# A minibinder against a helical face of a TetR family regulator

An exposed helical face asks two things of a binder: to cover its greasy side chains, and to accommodate the charged ones around them, which give up water reluctantly. That was the problem at this site on a TetR family transcriptional regulator from Pseudomonadota, where leucine, valine and tyrosine lay beside glutamate, lysine and arginine.

Target sequence: MESAFERVEPGARRANKRHILNCALECFDEQGLEATTIDTIRRRSQSSIGTIYHHFGNKEGLVAAIFLAALDDQLAQIEPAMQEAGNPRGAIAALVTTYMAWVTEQPKLARFMFQARALVAAGGFKSELDARNKRRFGSLLTYLVEGVEKGDIRALPRETYASLLIGQSENYCRAWLSGRVKGAPVEHAEVFAEAAWRAVST

Starting binder: MTKEEIVQRFALKFYISLNESDEIVEDFLKENGMSYEELIEELEKIAKRLEKKLKNGDGDPEKIKMKYKAAKLLLKKVKKVKKRKQ

Folding the sequences together gives this model.
């Protein structure tokens, strides 16, 4: 099975970078973000301190690299599904279903993203995050405008669409990743896709 | 699509996207062969027409209000981008 890092950082030239990313993710998952140091990751990956700093700069850069790679892997799956959706309701279902399937297949990476979100958002990576968010909603945007124009989607405050569409799914995924619920997100994707549609439809 | 319809749809996309980059305006102008002045003129025309529709009770008021806000917001953005380029 190909890892998320193999999909977004392909090729033999990046094998060392991918190895460090995988080792770092395992360390963060086992010990938490705060407790894990670059030295912990050096020992796990059997890499030099110099090599890690060359690729990632510092711990914050390494955390951001993992976070951005996870976003890129999500986008690689969401974008084709959106292109094939055909209509606003289908696009919303594709968004929710693809996201919940991704979390189900990538629980360590998803858990990392929820833990690291605030650190990455507050850091010097705003432009990289904005670019990924633009891609994510760009695919959906044409369908949202179409739906509003045709009267299938409500004219709502513009800042509410993203939260209404994915917020309930994100909350369920967080509950599953913490062990508060047992059903994998993919098992309930249709429920949350319908909820997202009902949240914005006329 | 008429030029007015193209600009109106762009205003909605700009509004819902929450994207504030100057690039989105510049890309639109290039793709459609428009000047800043032409886009401003079209947006002012659109805003005036939508304001009249609201006054007359013509159509779905929530949708027209949204389109009006979108046109006004993009108009403000285009004027700002024009000023920075000059």
């Amino acid at each position: 099975m190909e890892s998320a890092f193999e999909r977004v950082e392909p090729g033999a030239r990046r094998a060392n970078k991918r190895h460090i990313l995988n080792c770092a993710l395992e360390c963060f998952d086992e010990q938490g973000l705060e407790a894990t140091t670059i030295d912990t990751i050096r020992r796990r990956s059997q890499s030099s301190i110099g090599t890690i700093y060359h690729h990632f700069g510092n711990k914050e850069g390494l955390v951001a690299a993992i976070f951005l790679a996870a976003l890129d892997d999500q986008l690689a799956q969401i974008e084709p599904a959106m292109q094939e959706a055909g209509n606003p309701r289908g696009a919303i279902a594709a968004l929710v279903t693809t996201y919940m399937a991704w979390v189900t297949e990538q629980p360590k990476l998803a858990r990392f993203m929820f833990q690291a979100r605030a650190l990455v958002a507050a850091g010097g990576f705003k432009s990289e995050l904005d670019a990924r968010n633009k891609r994510r909603f760009g695919s959906l945007l044409t369908y949202l405008v179409e739906g509003v124009e045709k009267g299938d989607i409500r004219a709502l405050p513009r800042e509410t669409y993203a939260s209404l569409l994915i917020g309930q799914s994100e909350n369920y995924c967080r509950a599953w990743l913490s062990g508060r619920v047992k059903g994998a997100p993919v098992e309930h994707a249709e429920v949350f896709a319908e909820a997202a549609w009902r949240a914005v439809s006329t | 699509m008429t030029k007015e319809e193209i600009v109106q749809r762009f205003a909605l996309k700009f509004y819902i996207s929450l994207n504030e980059s100057d690039e989105i305006v510049e890309d639109f102008l290039k793709e459609n062969g428009m000047s800043y002045e032409e886009l401003i003129e079209e947006l002012e025309k659109i805003a005036k027409r939508l304001e009249k529709k609201l006054k007359n009770g013509d159509g779905d008021p929530e949708k027209i209000k949204m389109k009006y806000k979108a046109a006004k917001l993009l108009l403000k953005k285009v004027k700002k981008v024009k000023k920075r380029k000059q």

Residues numbered below 87 here belong to the binder, and higher numbers to the target. At the start, binder helix 1 laid L12, K13, I16 and S17 over the target's L141, V145 and Y161, while Y15 and L18 leaned on R158. From helix 4, K63 reached V148 and E149, and M66 covered A155 and Y161.

All structures and effects described here came from computation, not from experiment. Each candidate was built on the working design, the best so far, and compared with it.

## Helix 1 and the helices around it

The first candidate, L to W at position 12 with N to Q at position 19, was predicted to destabilize the complex severely. L12 had rested on the target's V145, and loop residue N19 had grazed K134; after the swaps, the binder could not be placed reliably. The indole may have been too bulky beside V145, but the blame could not be assigned to either swap.

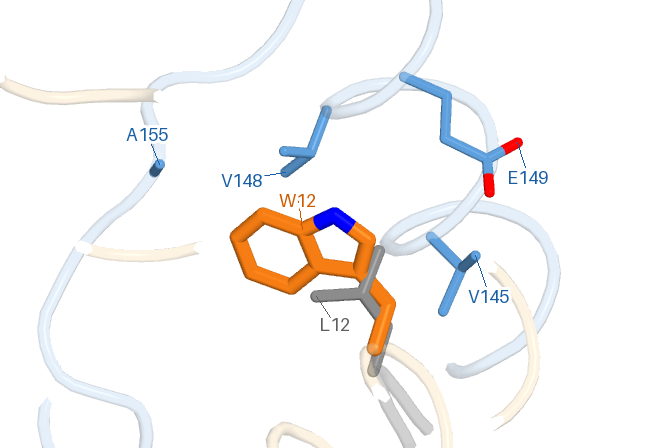
The L to W swap at position 12 near target V145, V148, E149 and A155, with the old side chain gray, the new one orange and target residues blue. These views use one predicted model apiece and draw its polar contacts as dashes; the discussion ignores those that don't recur across predictions.

Pairing S to F at position 17 with L to Q at position 73 was predicted to be highly damaging. S17 had sat against the target's L141, and L73, on helix 4, had just reached R158. No dependable binding arrangement emerged. A ring might have crowded the space that serine filled, or glutamine might have unsettled helix 4.

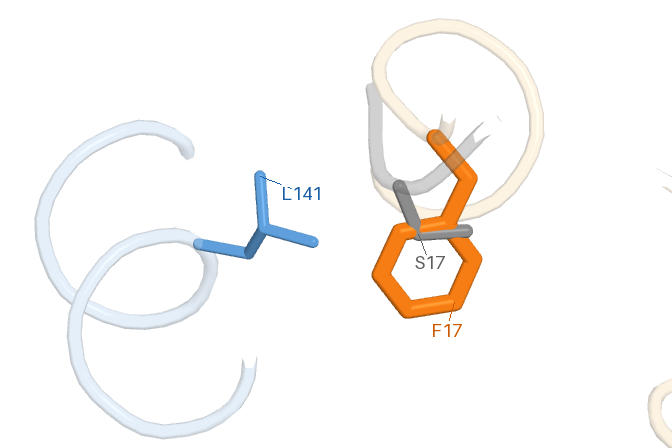
The S to F swap at position 17 beside target L141.

E to N at position 42 was predicted to be tolerated, with no real gain. Neither side chain at this helix 3 position made lasting contact with the target, so the lost charge apparently mattered little.

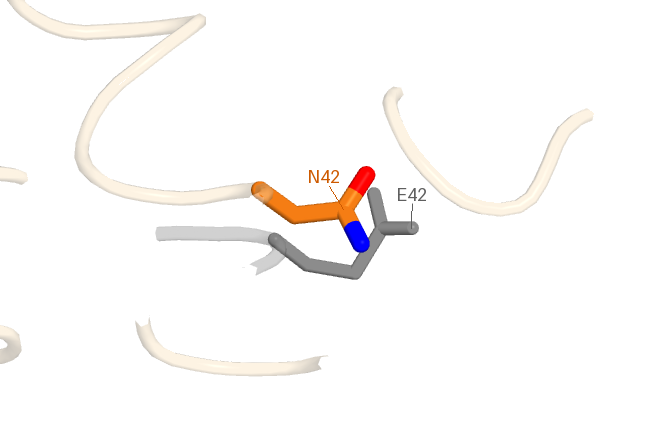
The E to N swap at position 42, with no target residue close enough to draw.

S to Q at position 17, together with K to L at position 63, was predicted to leave stability about unchanged. Q17 lay against the target's L141 as serine had. K63 had packed on V148 and hydrogen bonded to the backbone of E149, whereas leucine, with no side-chain donor, only brushed V148 and A155. Either both swaps mattered little or they offset each other, and the starting sequence remained the working design.

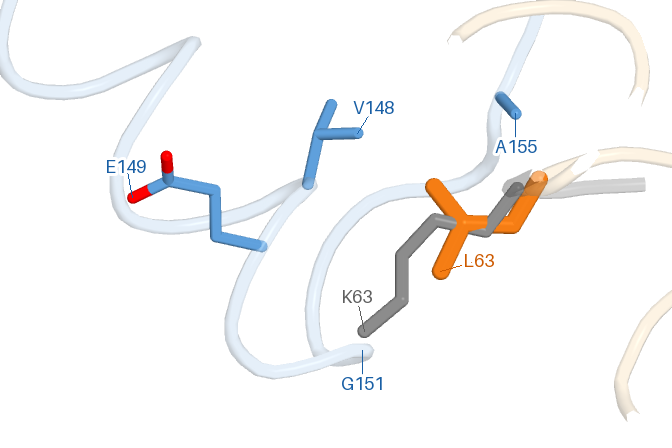
The K to L swap at position 63 near target V148, E149, G151 and A155.

L to M at position 12 was predicted to stabilize the complex. Leucine had packed on the target's V145 alone, while methionine covered V148 as well, probably because its longer, unbranched chain could bend across both valines. The target's E149 also changed salt-bridge partners, from R9 to K67. M12 was carried forward.

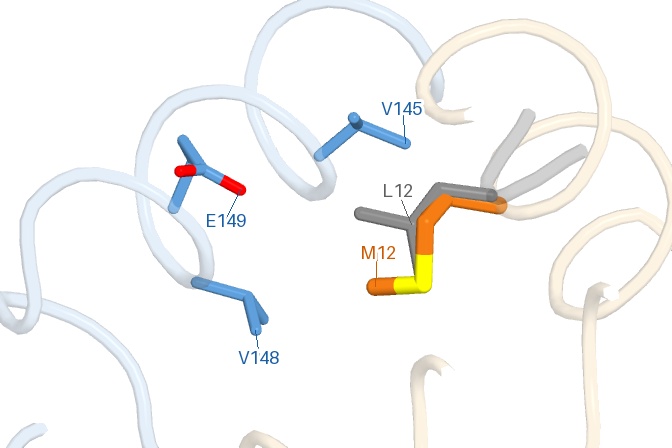
The L to M swap at position 12 beside target V145, V148 and E149.

## The loop and helix 2

With N to I at position 19 and I to Y at position 24, the binder was predicted to bind more tightly. Where N19 had only skimmed the target's K134, I19 nestled against D130, N133 and K134. Y24, on helix 2, also lay against K134, whereas I24 had had no regular partner. Even polar side chains have carbon stems that a branched group or ring can cover, which may explain the gain.

Elsewhere, the backbone of F14 gained a hydrogen bond to R158, I16 reached L144, and L18 packed on E159. Neither swap could be credited alone, and both entered the working design.

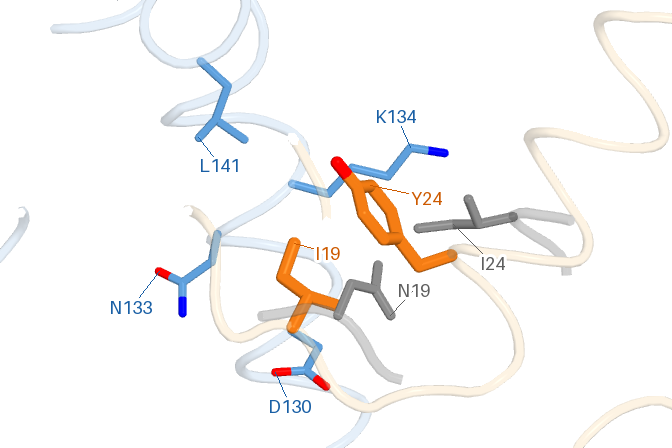
The swaps N to I at position 19 and I to Y at position 24 near target D130, N133, K134 and L141.

## Helix 1 along the target's hydrophobic stripe

R to K at position 9 was predicted to be neutral. In the working design R9 only grazed the target's V145 and E146, while lysine formed a salt bridge with E146. An exposed ion pair often does little more than repay the cost of shedding water, which may have been so here. R9 stayed.

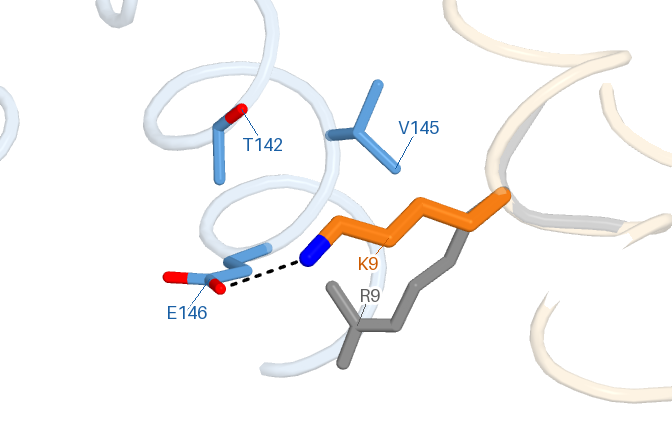
The R to K swap at position 9 near target T142, V145 and E146.

K to R at position 13 was predicted to destabilize the complex. K13 had packed on the target's L141 and T142 and hydrogen bonded to T142. Arginine kept the charge but lost that bond, touching L141, T142 and V145 only lightly, and loop residue S21 lost its packing and backbone hydrogen bond with D130. Fit seemed to count for more than charge.

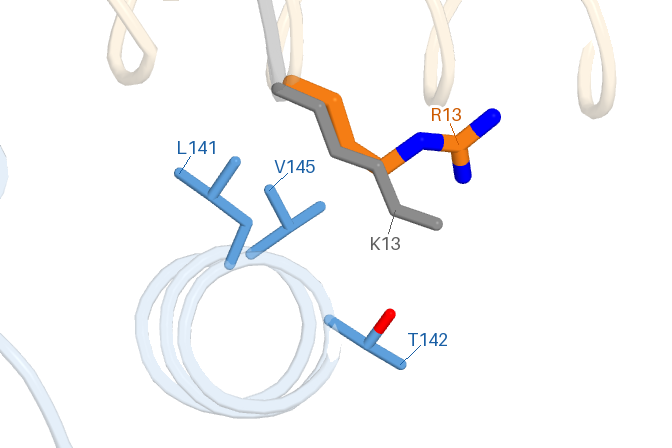
The K to R swap at position 13 near target L141, T142 and V145.

For K to N at position 13, the prediction was much weaker binding. Asparagine, probably too short and polar to stand in for lysine's stem, merely brushed the target's L141 and V145 and made no bond to T142. The losses spread: F14 gave up its backbone bond to R158, I16 left L144, and E20 left K126.

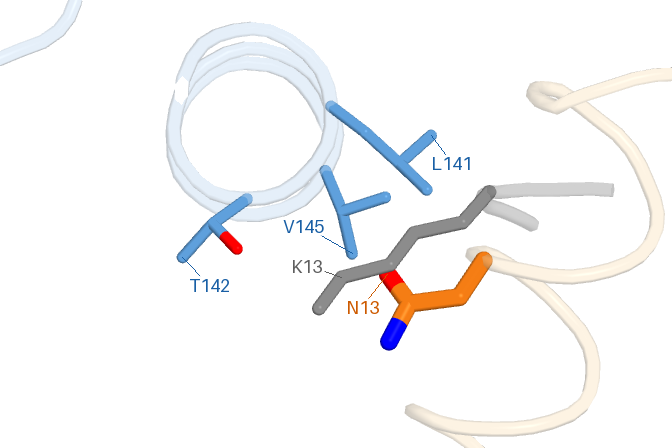
The K to N swap at position 13 near target L141, T142 and V145.

S to W at position 17 was predicted to destabilize the complex greatly. Tryptophan kept serine's contact with the target's L141 and added F137 and A162, while Y15 gained packing on P157 and hydrogen bonds to the backbone of L156 and R158. However, I19 came away from D130 and K134, and E20 from K126. The ring seemed to win its contacts by displacing the loop. That would fit the earlier candidates here, since the pair containing phenylalanine fared badly and the pair containing the more flexible glutamine did not.

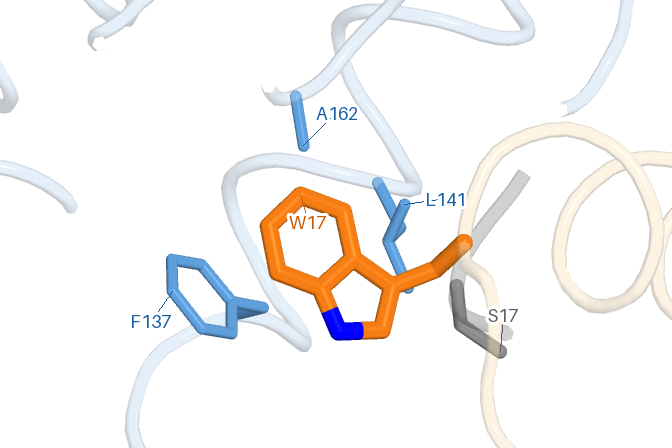
The S to W swap at position 17 beside target F137, L141 and A162.

K to S at position 13 was predicted to be damaging, though less so than asparagine. Serine lost lysine's hold on the target's T142 and scarcely reached L141 and V145. New hydrogen bonds from Y15 to the backbone of R158 and from S21 to D130 may have softened the loss, but K13 was retained.

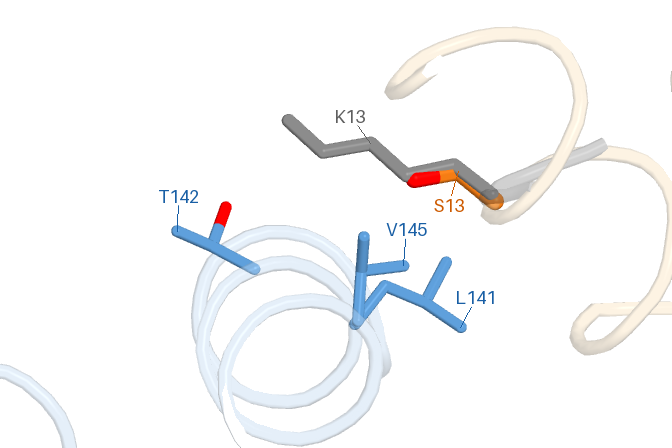
The K to S swap at position 13 near target L141, T142 and V145.

## Around the target's charged side chains

The candidate combining Y to L at position 15 with K to E at position 67 was predicted to bind far more weakly. Y15 had packed on the target's R158 and bonded to it through its backbone, and K67 had packed and formed a salt bridge with E149. The variant had no trustworthy bound position. Removing a ring from beside arginine and setting one carboxylate against another were both plausible causes, and could not be separated.

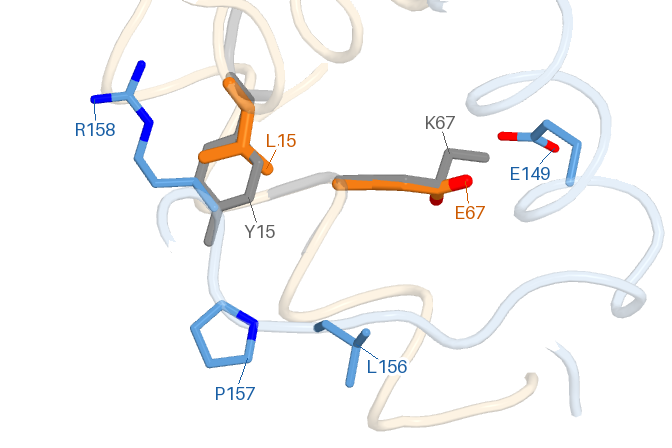
The swaps Y to L at position 15 and K to E at position 67, laid onto the earlier design's pose near target E149, L156, P157 and R158.

E to A at position 62 was predicted to be tolerated without benefit. Both side chains at this helix 4 position made only glancing contact with the target's A155, so there was apparently little to lose. E62 remained.

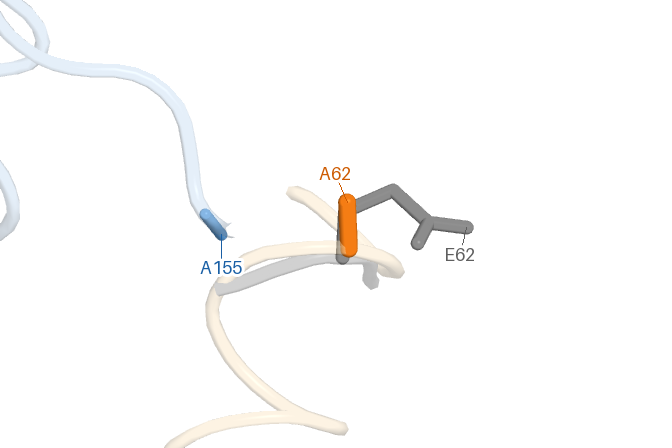
The E to A swap at position 62 near target A155.

Predicted stability hardly moved with D to M at position 27. The helix 2 aspartate had formed a salt bridge with the target's K134, which methionine only grazed, and E20 also lost its packing on K126. The bridge seemed dispensable, but the swap brought no advantage and was not kept.

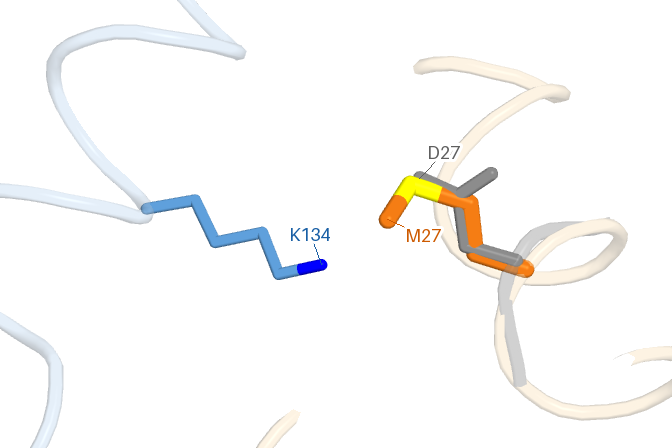
The D to M swap at position 27 near target K134.

## Helix 1 and the fold behind it

K to W at position 13 was predicted to be tolerated, leaving the working design in place. Like lysine, tryptophan packed on the target's L141 and T142. It also covered G138 and hydrogen bonded to that residue's backbone in place of T142. These contacts may have balanced the loss of those between F14 and R158, I16 and L144, and S17 and L141. Across all the swaps here, the apparent requirement was close packing plus a hydrogen bond, which arginine, asparagine and serine had not supplied.

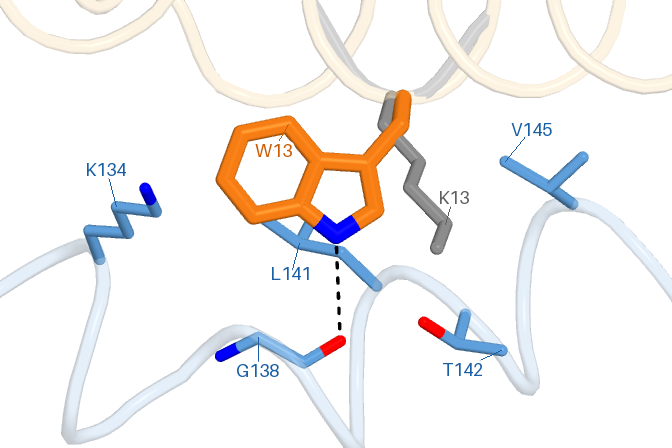
The K to W swap at position 13 near target K134, G138, L141, T142 and V145.

L to V at position 39 was predicted to be advantageous. Neither residue at this helix 3 position had a persistent target contact, yet Y15 gained packing on P157 and a hydrogen bond to the backbone of R158, and S17 reached F137. The smaller side chain may have let the binder's helices settle differently. Similar Y15 contacts had appeared in poorer candidates, however, so the contacts did not fully explain the gain. V39 was kept.

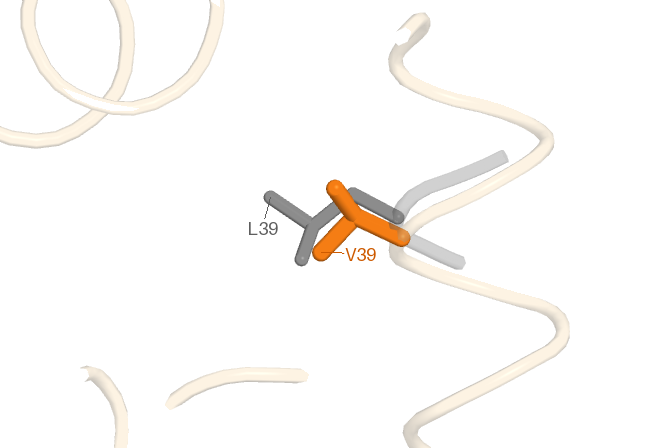
The L to V swap at position 39, with no target residue close enough to draw.

## The whole interface

That candidate was the best overall, carrying M12, I19, Y24 and V39. It had a confidently modelled interface and was predicted to bind far more tightly than the starting binder.

Final binder: MTKEEIVQRFAMKFYISLIESDEYVEDFLKENGMSYEEVIEELEKIAKRLEKKLKNGDGDPEKIKMKYKAAKLLLKKVKKVKKRKQ

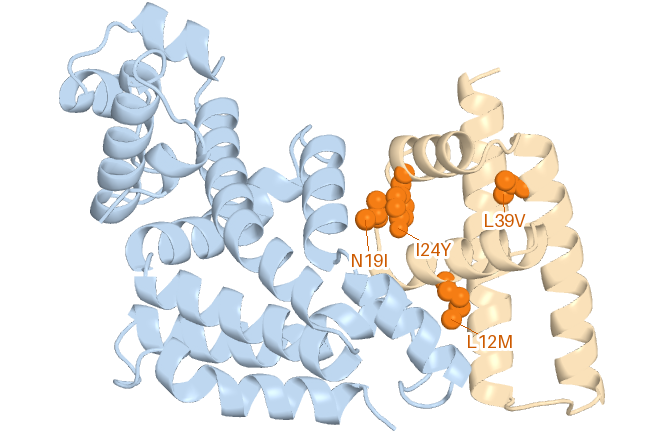
The final complex, with the target pale blue, the binder pale orange and the side chains that differ from the start as orange spheres.

## What this target wants from a binder

The predictions favored hydrophobic cover that fitted without crowding: flexible methionine at binder position 12 over the target's V145 and V148, and a small residue at 17 against F137 and L141. Position 13 needed to pack on L141 and T142 while donating a hydrogen bond, as lysine and tryptophan did. I16 and M66 completed the cover around Y161, though neither was varied.

At the polar margins, the predictions favored I19 and Y24 as a pair around the target's K134, along with valine at 39, away from the interface. The best design also kept Y15 against R158 and K67 opposite E149; replacing the two together was predicted to be very damaging.

The swaps to avoid were arginine, asparagine or serine at 13 and tryptophan at 17. Tryptophan at 12 and phenylalanine at 17 were also suspect, though each was tried only alongside another swap. Making or breaking a peripheral salt bridge at position 9 or 27 changed little, so the predictions favored attention to packing first.